A nanobody against a cyanobacterial L-dopachrome isomerase

Just past the end of a helix in L-dopachrome isomerase from Cyanophyceae sits an asparagine, whose amide can both give and accept hydrogen bonds. We will follow a nanobody modelled against that residue and the loops around it. Every structure here was computed, and every verdict on binding came from assessing those models, with nothing measured.

The target sequence was: MPLIKVKTSVSTPEKSQIESLLKVLSAKLAQHTGKPESYVMKAFEAEVPMTFAGTTEPVCYLEIKSVGTMKPEQTKAMSQDFCQEINQFLNVPKNRIYIDSLHL

The starting nanobody, numbered sequentially along its chain, was: QVQLVESGGGVVQAGGSLRLSCAASGSGFSLYSMAWYRQAPGNVRRLVAAIRTASGATNYEDSVRGRFTISRDNAENTVSLQMNSLKPEDTAIYYCNVISRSRSTGRWYRSWGQGTQVTVSS

Computed backbone of the complex, before any changes:
């Protein structure tokens, strides 16, 4: 089962923003992997105690589990899209967004 | 607790200009980022422009780059958005946003204004 999990150190956004971000991320995953969205589990967690580069300043961690293999250029393009969407919804600086992709 | 007061929305012809303003008030926090978001009909709020309070670094949505300018008055915690060369697709509710840190708890918060309507007629 594909999984998208988002964690951020900043307070919980409005419910509609969370739902829209998760929908956009799911659609982007389907676009880049060529797999249907219908089995993607998505989760969002805010107010997580986090540090990066020695500071507690705003960060976001994105974990993606998917089935199949991806070429390096596909993984890079997907990560750029996710980074852009997270910045556009959450205003976390792009250099503080960490994306972890696991292929099964 | 951060409180945000917005002003400057309105109706303008395409090619016109508007200036939005937002003042952040309250005590017990430090501001990390001040921003403007917008929500077009049938869509969700998305970032238009942001400014980092410490460095003054700015970030813009591609469609507004070169037309919109975000600026901040450090002394008054006020952020402004100068909107030039307005287009009908800029029609939206514009929301002020801040990311702040509580001095007492160290936790990071988001605060929103109530929004101000900008309508660009063709």
């Amino acid at each position: 089962m594909p999984l998208i999990k988002v964690k951020t150190s900043v307070s919980t956004p409005e419910k509609s923003q969370i739902e829209s971000l998760l929908k956009v991320l799911s659609a982007k995953l389907a676009q880049h992997t060529g797999k249907p969205e219908s089995y993607v589990m998505k989760a969002f967690e805010a107010e997580v105690p986090m540090t990066f580069a020695g500071t507690t300043e705003p960060v976001c961690y994105l974990e993606i589990k998917s089935v199949g293999t991806m070429k390096p250029e596909q993984t890079k393009a997907m990560s750029q899209d996710f980074c852009q969407e997270i910045n556009q919804f959450l205003n976390v600086p792009k250099n503080r967004i960490y994306i972890d992709s696991l292929h099964l | 607790q951060v409180q945000l007061v917005e002003s400057g929305g309105g109706v303008v012809q395409a090619g016109g200009s508007l200036r939005l303003s937002c003042a952040a008030s309250g005590s017990g926090f430090s501001l990390y980022s001040m921003a403007w978001y917008r929500q077009a009909p049938g869509n969700v709020r998305r970032l238009v422009a942001a400014i980092r309070t410490a460095s003054g670094a700015t970030n813009y949505e591609d469609s507004v780059r070169g037309r919109f300018t975000i600026s901040r008055d450090n002394a008054e915690n006020t952020v402004s958005l100068q909107m030039n060369s307005l287009k009908p697709e800029d029609t939206a509710i514009y929301y002020c946003n801040v990311i702040s840190r509580s001095r007492s708890t160290g936790r990071w918060y988001r605060s929103w204004g109530q929004g101000t309507q900008v309508t660009v007629s063709s």

That asparagine, target N91, met binder S33, L47 and I99. The nanobody's framework lay along the target's helices, while its CDR3 ran beside target V10 and S11. Each mutant was made from the working design, the best so far, and compared with it.

We began with Y32N in CDR1 and W108I in CDR3, a pair strongly disfavored by the calculation. Y32 had rested on target E57, P58 and P93, and W108 on target V10, T56, E57 and P58. Without those broad rings, which probably suited the prolines, the model found no reliable placement.

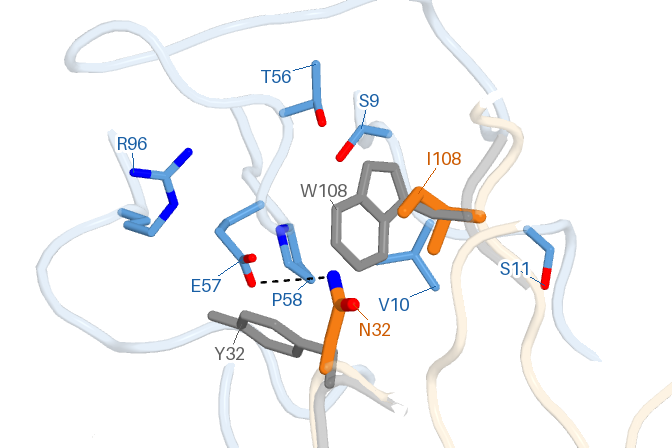
W108I and Y32N near target V10, T56, E57 and P58, with old side chains gray, new ones orange and target residues blue. These views use one predicted model apiece and draw its polar contacts as dashes; the text counts only contacts that most of the models share.

N97Q and R101K, both in CDR3, were predicted to strengthen binding. N97 had only grazed target N91, whereas the longer glutamine hydrogen-bonded to it, and binder Y37 gained contact there too. Lysine preserved the arginine's bond to target T56. The added reach may have helped, and this pair became the working design.

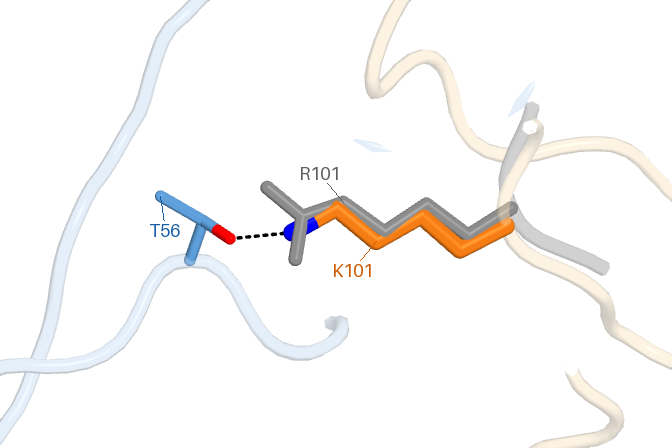
R101K beside target T56.

Q97N with W108Y left predicted binding about the same. Tyrosine covered the same target residues as tryptophan and kept the backbone bond to target S11, though not the bond to T56. Reverting position 97 undid the new contacts with target N91, so these were apparently dispensable here. We kept Q97 and W108.

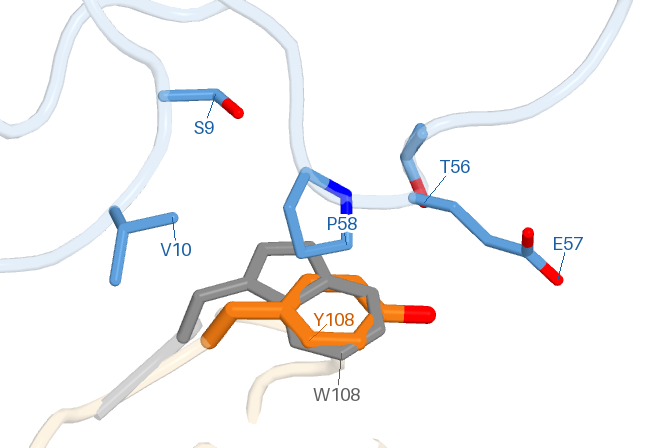
W108Y among target V10, T56, E57 and P58.

The CDR3 mutant K101H, Y109A was expected to be a stronger binder. Histidine gave up the bond to target T56, and alanine, like tyrosine, merely brushed target V10 and S11. Binder R110 regained packing against target L90, but the contacts offered little explanation otherwise. Both mutations entered the working design.

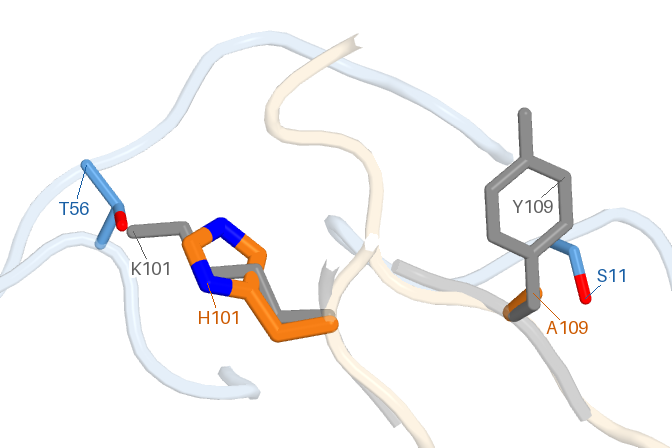
Y109A and K101H near target S11 and T56.

S33L in CDR1 and R110S in CDR3 were predicted to weaken binding greatly. Leucine replaced a hydrogen bond to target N91 with packing on N91 and P93. Arginine had lain along target V10 and L90 and bonded to the backbone of S11 and L90; serine retained only its own backbone bond to S11. Either loss could have mattered.

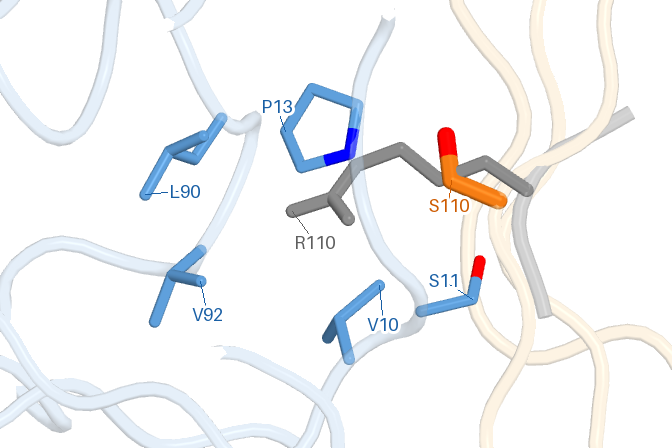
R110S near target V10, S11 and L90.

With I99T and R107K in CDR3, the calculation was essentially indifferent. Threonine lost the isoleucine's packing on target N91, while lysine maintained the salt bridge to target E47, as a positive side chain can. The working design stood.

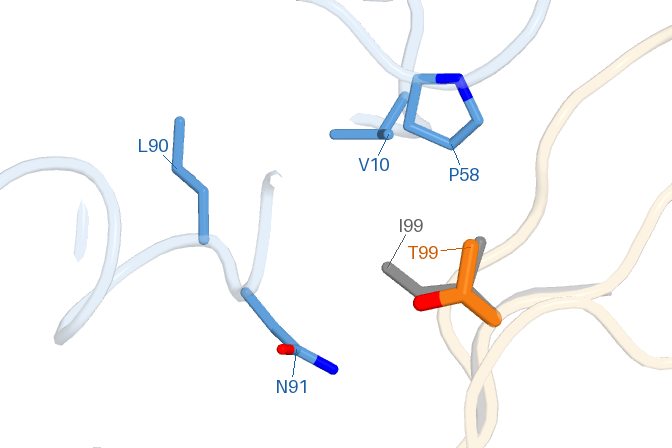
I99T near target P58 and N91.

R52M in CDR2, together with W108V, was heavily disfavored by the calculation. No dependable complex emerged. R52 had only skimmed target E57 and P93, so the large surface lost at 108 was the more visible suspect, though a positive charge near E57 might also have counted.

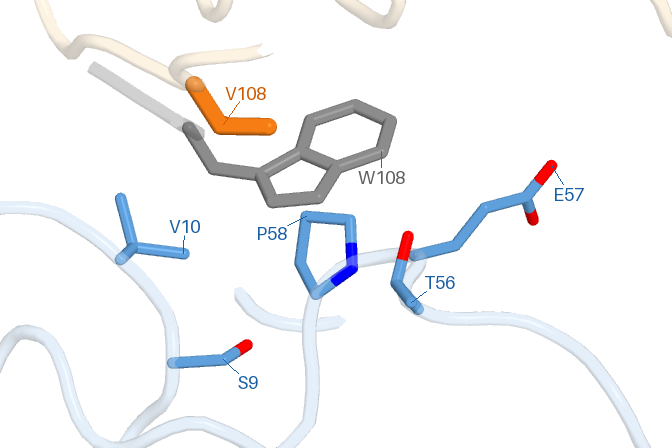
W108V laid onto the earlier design's pose, near target V10, T56 and P58.

W108Y with R110M was expected to be a much weaker binder. Methionine still lay against target V10 and L90 but lost the hydrogen bonds to S11 and L90, and tyrosine let go of target V10. Since W108Y had been tolerated in another pairing, suspicion fell on removing the arginine's polar head.

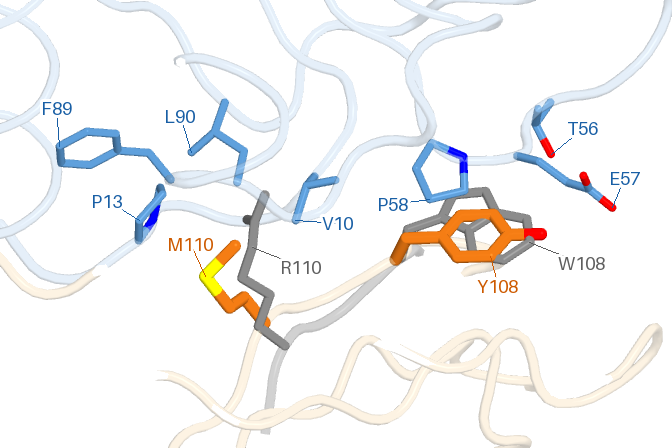
W108Y and R110M near target V10, P58 and L90.

For Y32F and R107E, the prediction was far weaker binding. The nanobody had no convincing pose. Glutamate put a negative charge where arginine had paired with target E47, which suggested repulsion. Phenylalanine removed only a hydroxyl, but its effect could not be separated.

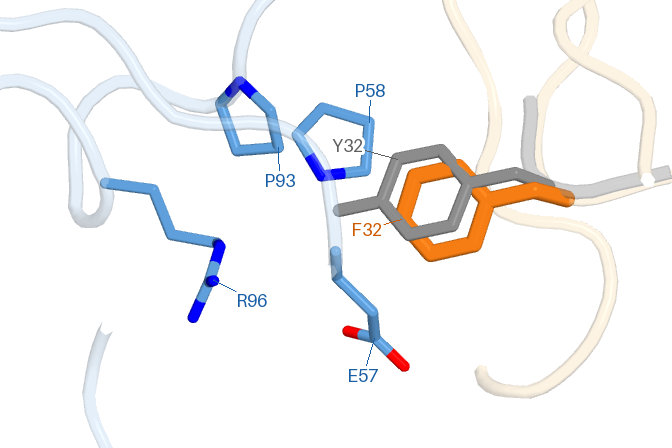
Y32F laid onto the earlier design's pose, near target E57, P58 and P93.

Y32K plus W108Y was also sharply disfavored by the calculation, and the model settled on no clear arrangement. Lysine might seem a good partner for target E57, but it lacked the flat face that had covered target P58 and P93, a plausible cost.

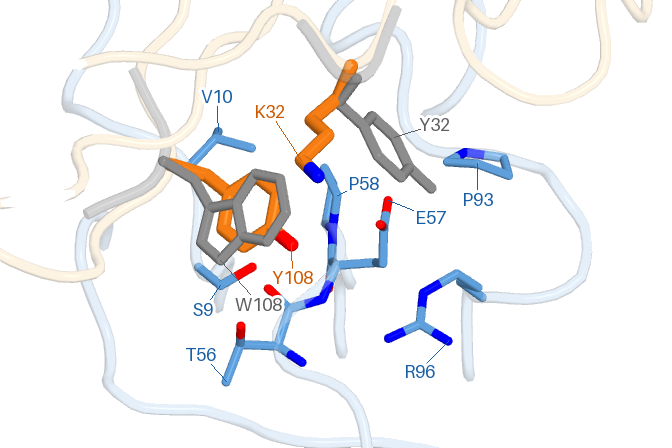
W108Y and Y32K near target E57, P58 and P93.

Combining W108Q and R110M was predicted to weaken binding severely. Glutamine found a hydrogen bond to target S9 but lost the packing on V10 and the backbone pairing with S11. Methionine lost hold of target L90. Binder Y32 traded target P93 for T56, perhaps moving toward the space the tryptophan had vacated.

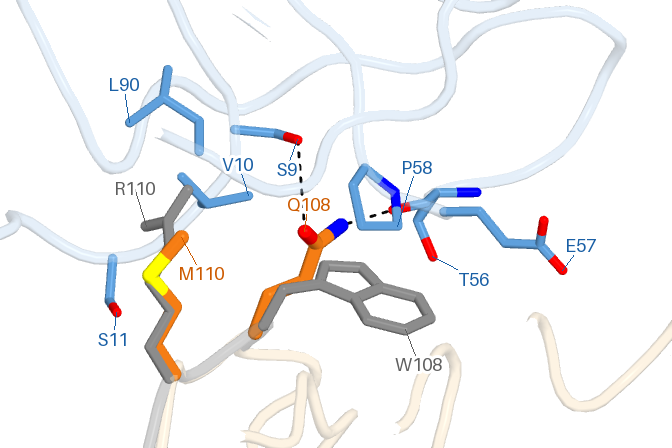
W108Q and R110M near target S9, V10, S11 and L90.

N59Q in CDR2 with I99E gave a mutant expected to bind far more weakly. Glutamine retained the hydrogen bond to target N87. Glutamate left target N91 and only grazed V10, S11 and P58. As neutral threonine had been tolerated at 99, a charge in these partly nonpolar surroundings was the likelier problem.

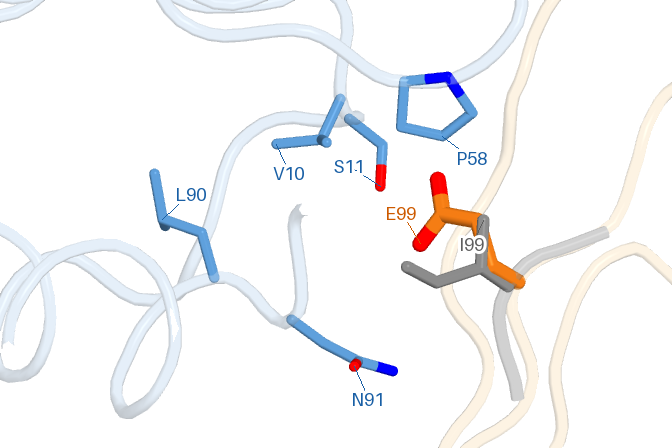
I99E near target V10, P58 and N91.

The calculation strongly disfavored A35T in CDR1 with R52G, and produced no trustworthy pose. Both original residues had made only glancing contact, A35 with target N91 and R52 with target E57 and P93, so contacts did not explain this. Glycine may have loosened CDR2, or threonine crowded its neighbors.

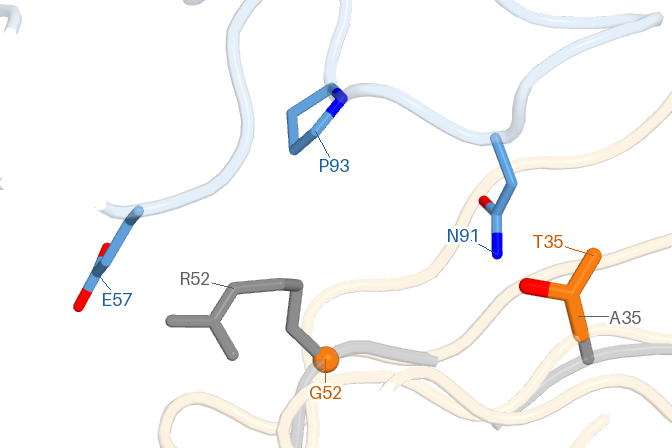
R52G and A35T laid onto the earlier design's pose, near target E57, N91 and P93.

R52N and R110V were likewise predicted to weaken binding greatly, leaving the placement uncertain. Valine had neither the length nor the side-chain donors with which arginine had reached the backbone of target L90. Once again, though, losing R52 could have contributed.

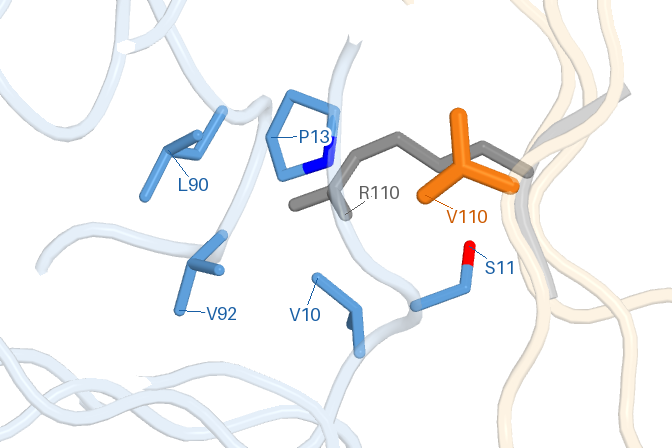
R110V near target V10, S11 and L90.

Y32M with A109P was expected to be a far weaker binder. Methionine held target P58 but not E57 or P93. Proline made little contact itself, yet neighboring W108 lost target V10, perhaps because the rigid ring distorted CDR3.

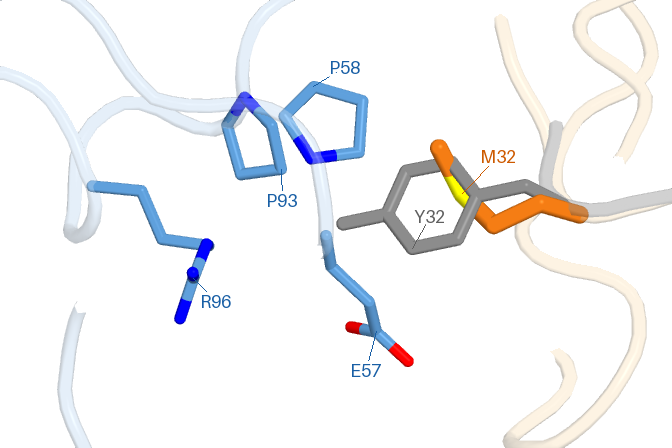
Y32M near target E57, P58 and P93.

S33Y and A109I were heavily disfavored by the calculation. Tyrosine forfeited the serine's bond to target N91 and lay on target P93, which binder Y32 no longer touched. As with leucine, a bulky residue at 33 seemed a poor exchange for that bond. Isoleucine only brushed target S11.

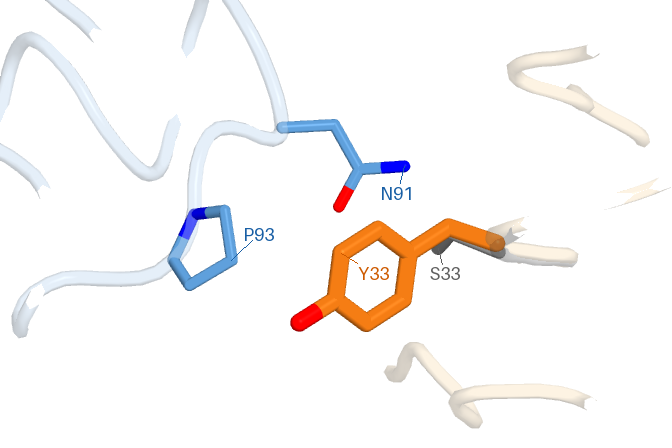
S33Y near target N91 and P93.

With W108R and R110V, predicted binding fell steeply, and no credible complex formed. Arginine offered charge instead of the indole's broad surface on target V10 and P58, while valine removed the long reach to target L90. Both likely CDR3 anchors had changed at once.

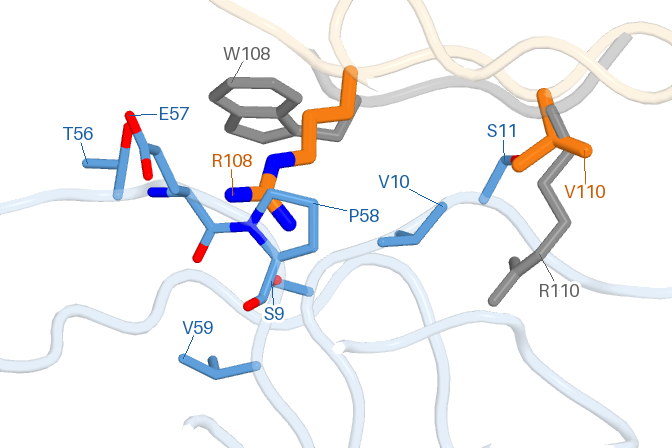
W108R and R110V laid onto the earlier design's pose, near target V10, S11 and P58.

N59D with W108V was predicted to weaken binding, though not drastically. Aspartate kept the bond to target N87. Valine held target V10 and S11 but gave up T56, E57 and P58, while binder Y32 picked up T56 and binder I99 picked up P58, possibly compensating in part. Valine at 108 could therefore support a pose, which cast more suspicion on R52M in the earlier pairing.

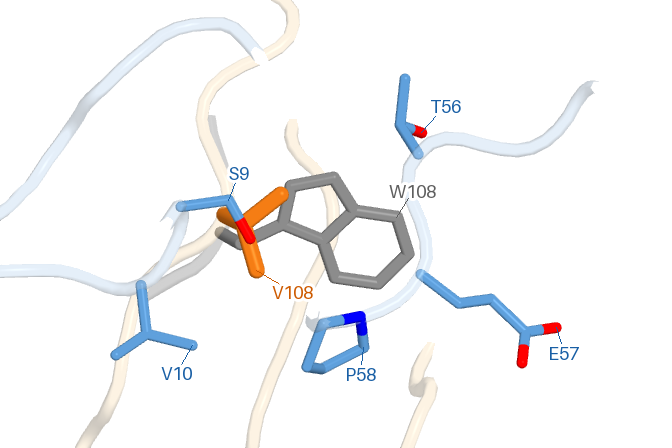
W108V near target V10, T56, E57 and P58.

The best design overall carried N97Q, R101H and Y109A. It had a confidently modelled interface and was expected to be a much stronger binder than the start.

Its sequence was: QVQLVESGGGVVQAGGSLRLSCAASGSGFSLYSMAWYRQAPGNVRRLVAAIRTASGATNYEDSVRGRFTISRDNAENTVSLQMNSLKPEDTAIYYCQVISHSRSTGRWARSWGQGTQVTVSS

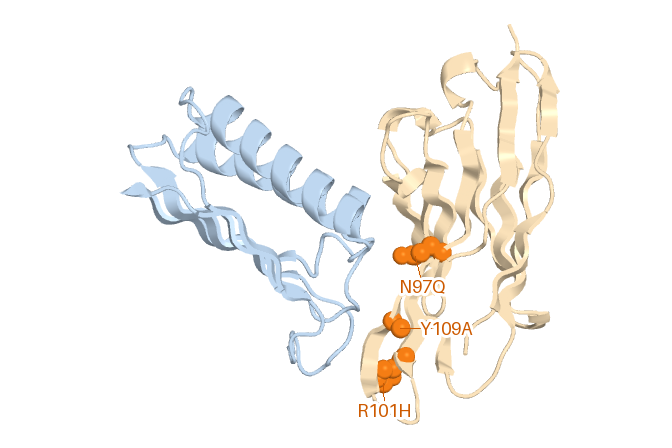
The final complex, with the target pale blue, the binder pale orange and side chains that differ from the start as orange spheres.

So what did the predictions favor against this target? Mutations always came in pairs, so each preference is an inference. The binder did best with a large aromatic at 108 over target V10 and P58, tyrosine at 32 across target P58 and P93, and arginine at 110 reaching the backbone of target L90. Around target N91, the predictions favored a small hydrogen-bonding residue at 33 and an uncharged one at 99, with glutamine at 97 useful at most. Position 107 suited a positive charge facing target E47, and R52 was worth keeping despite its slight contact. Histidine at 101 and alanine at 109 did well while contributing little direct contact.

The framework contacts were never tested by mutation, but in the best model binder Y37, V44 and L47 lay along the helical region, and binder R45 and R46 paired with target E14 and E85. The predictions argued against bulk at 33, acids at 99 or 107, proline at 109, nonaromatic residues at 108, and any of the replacements tried at 32, 52 or 110.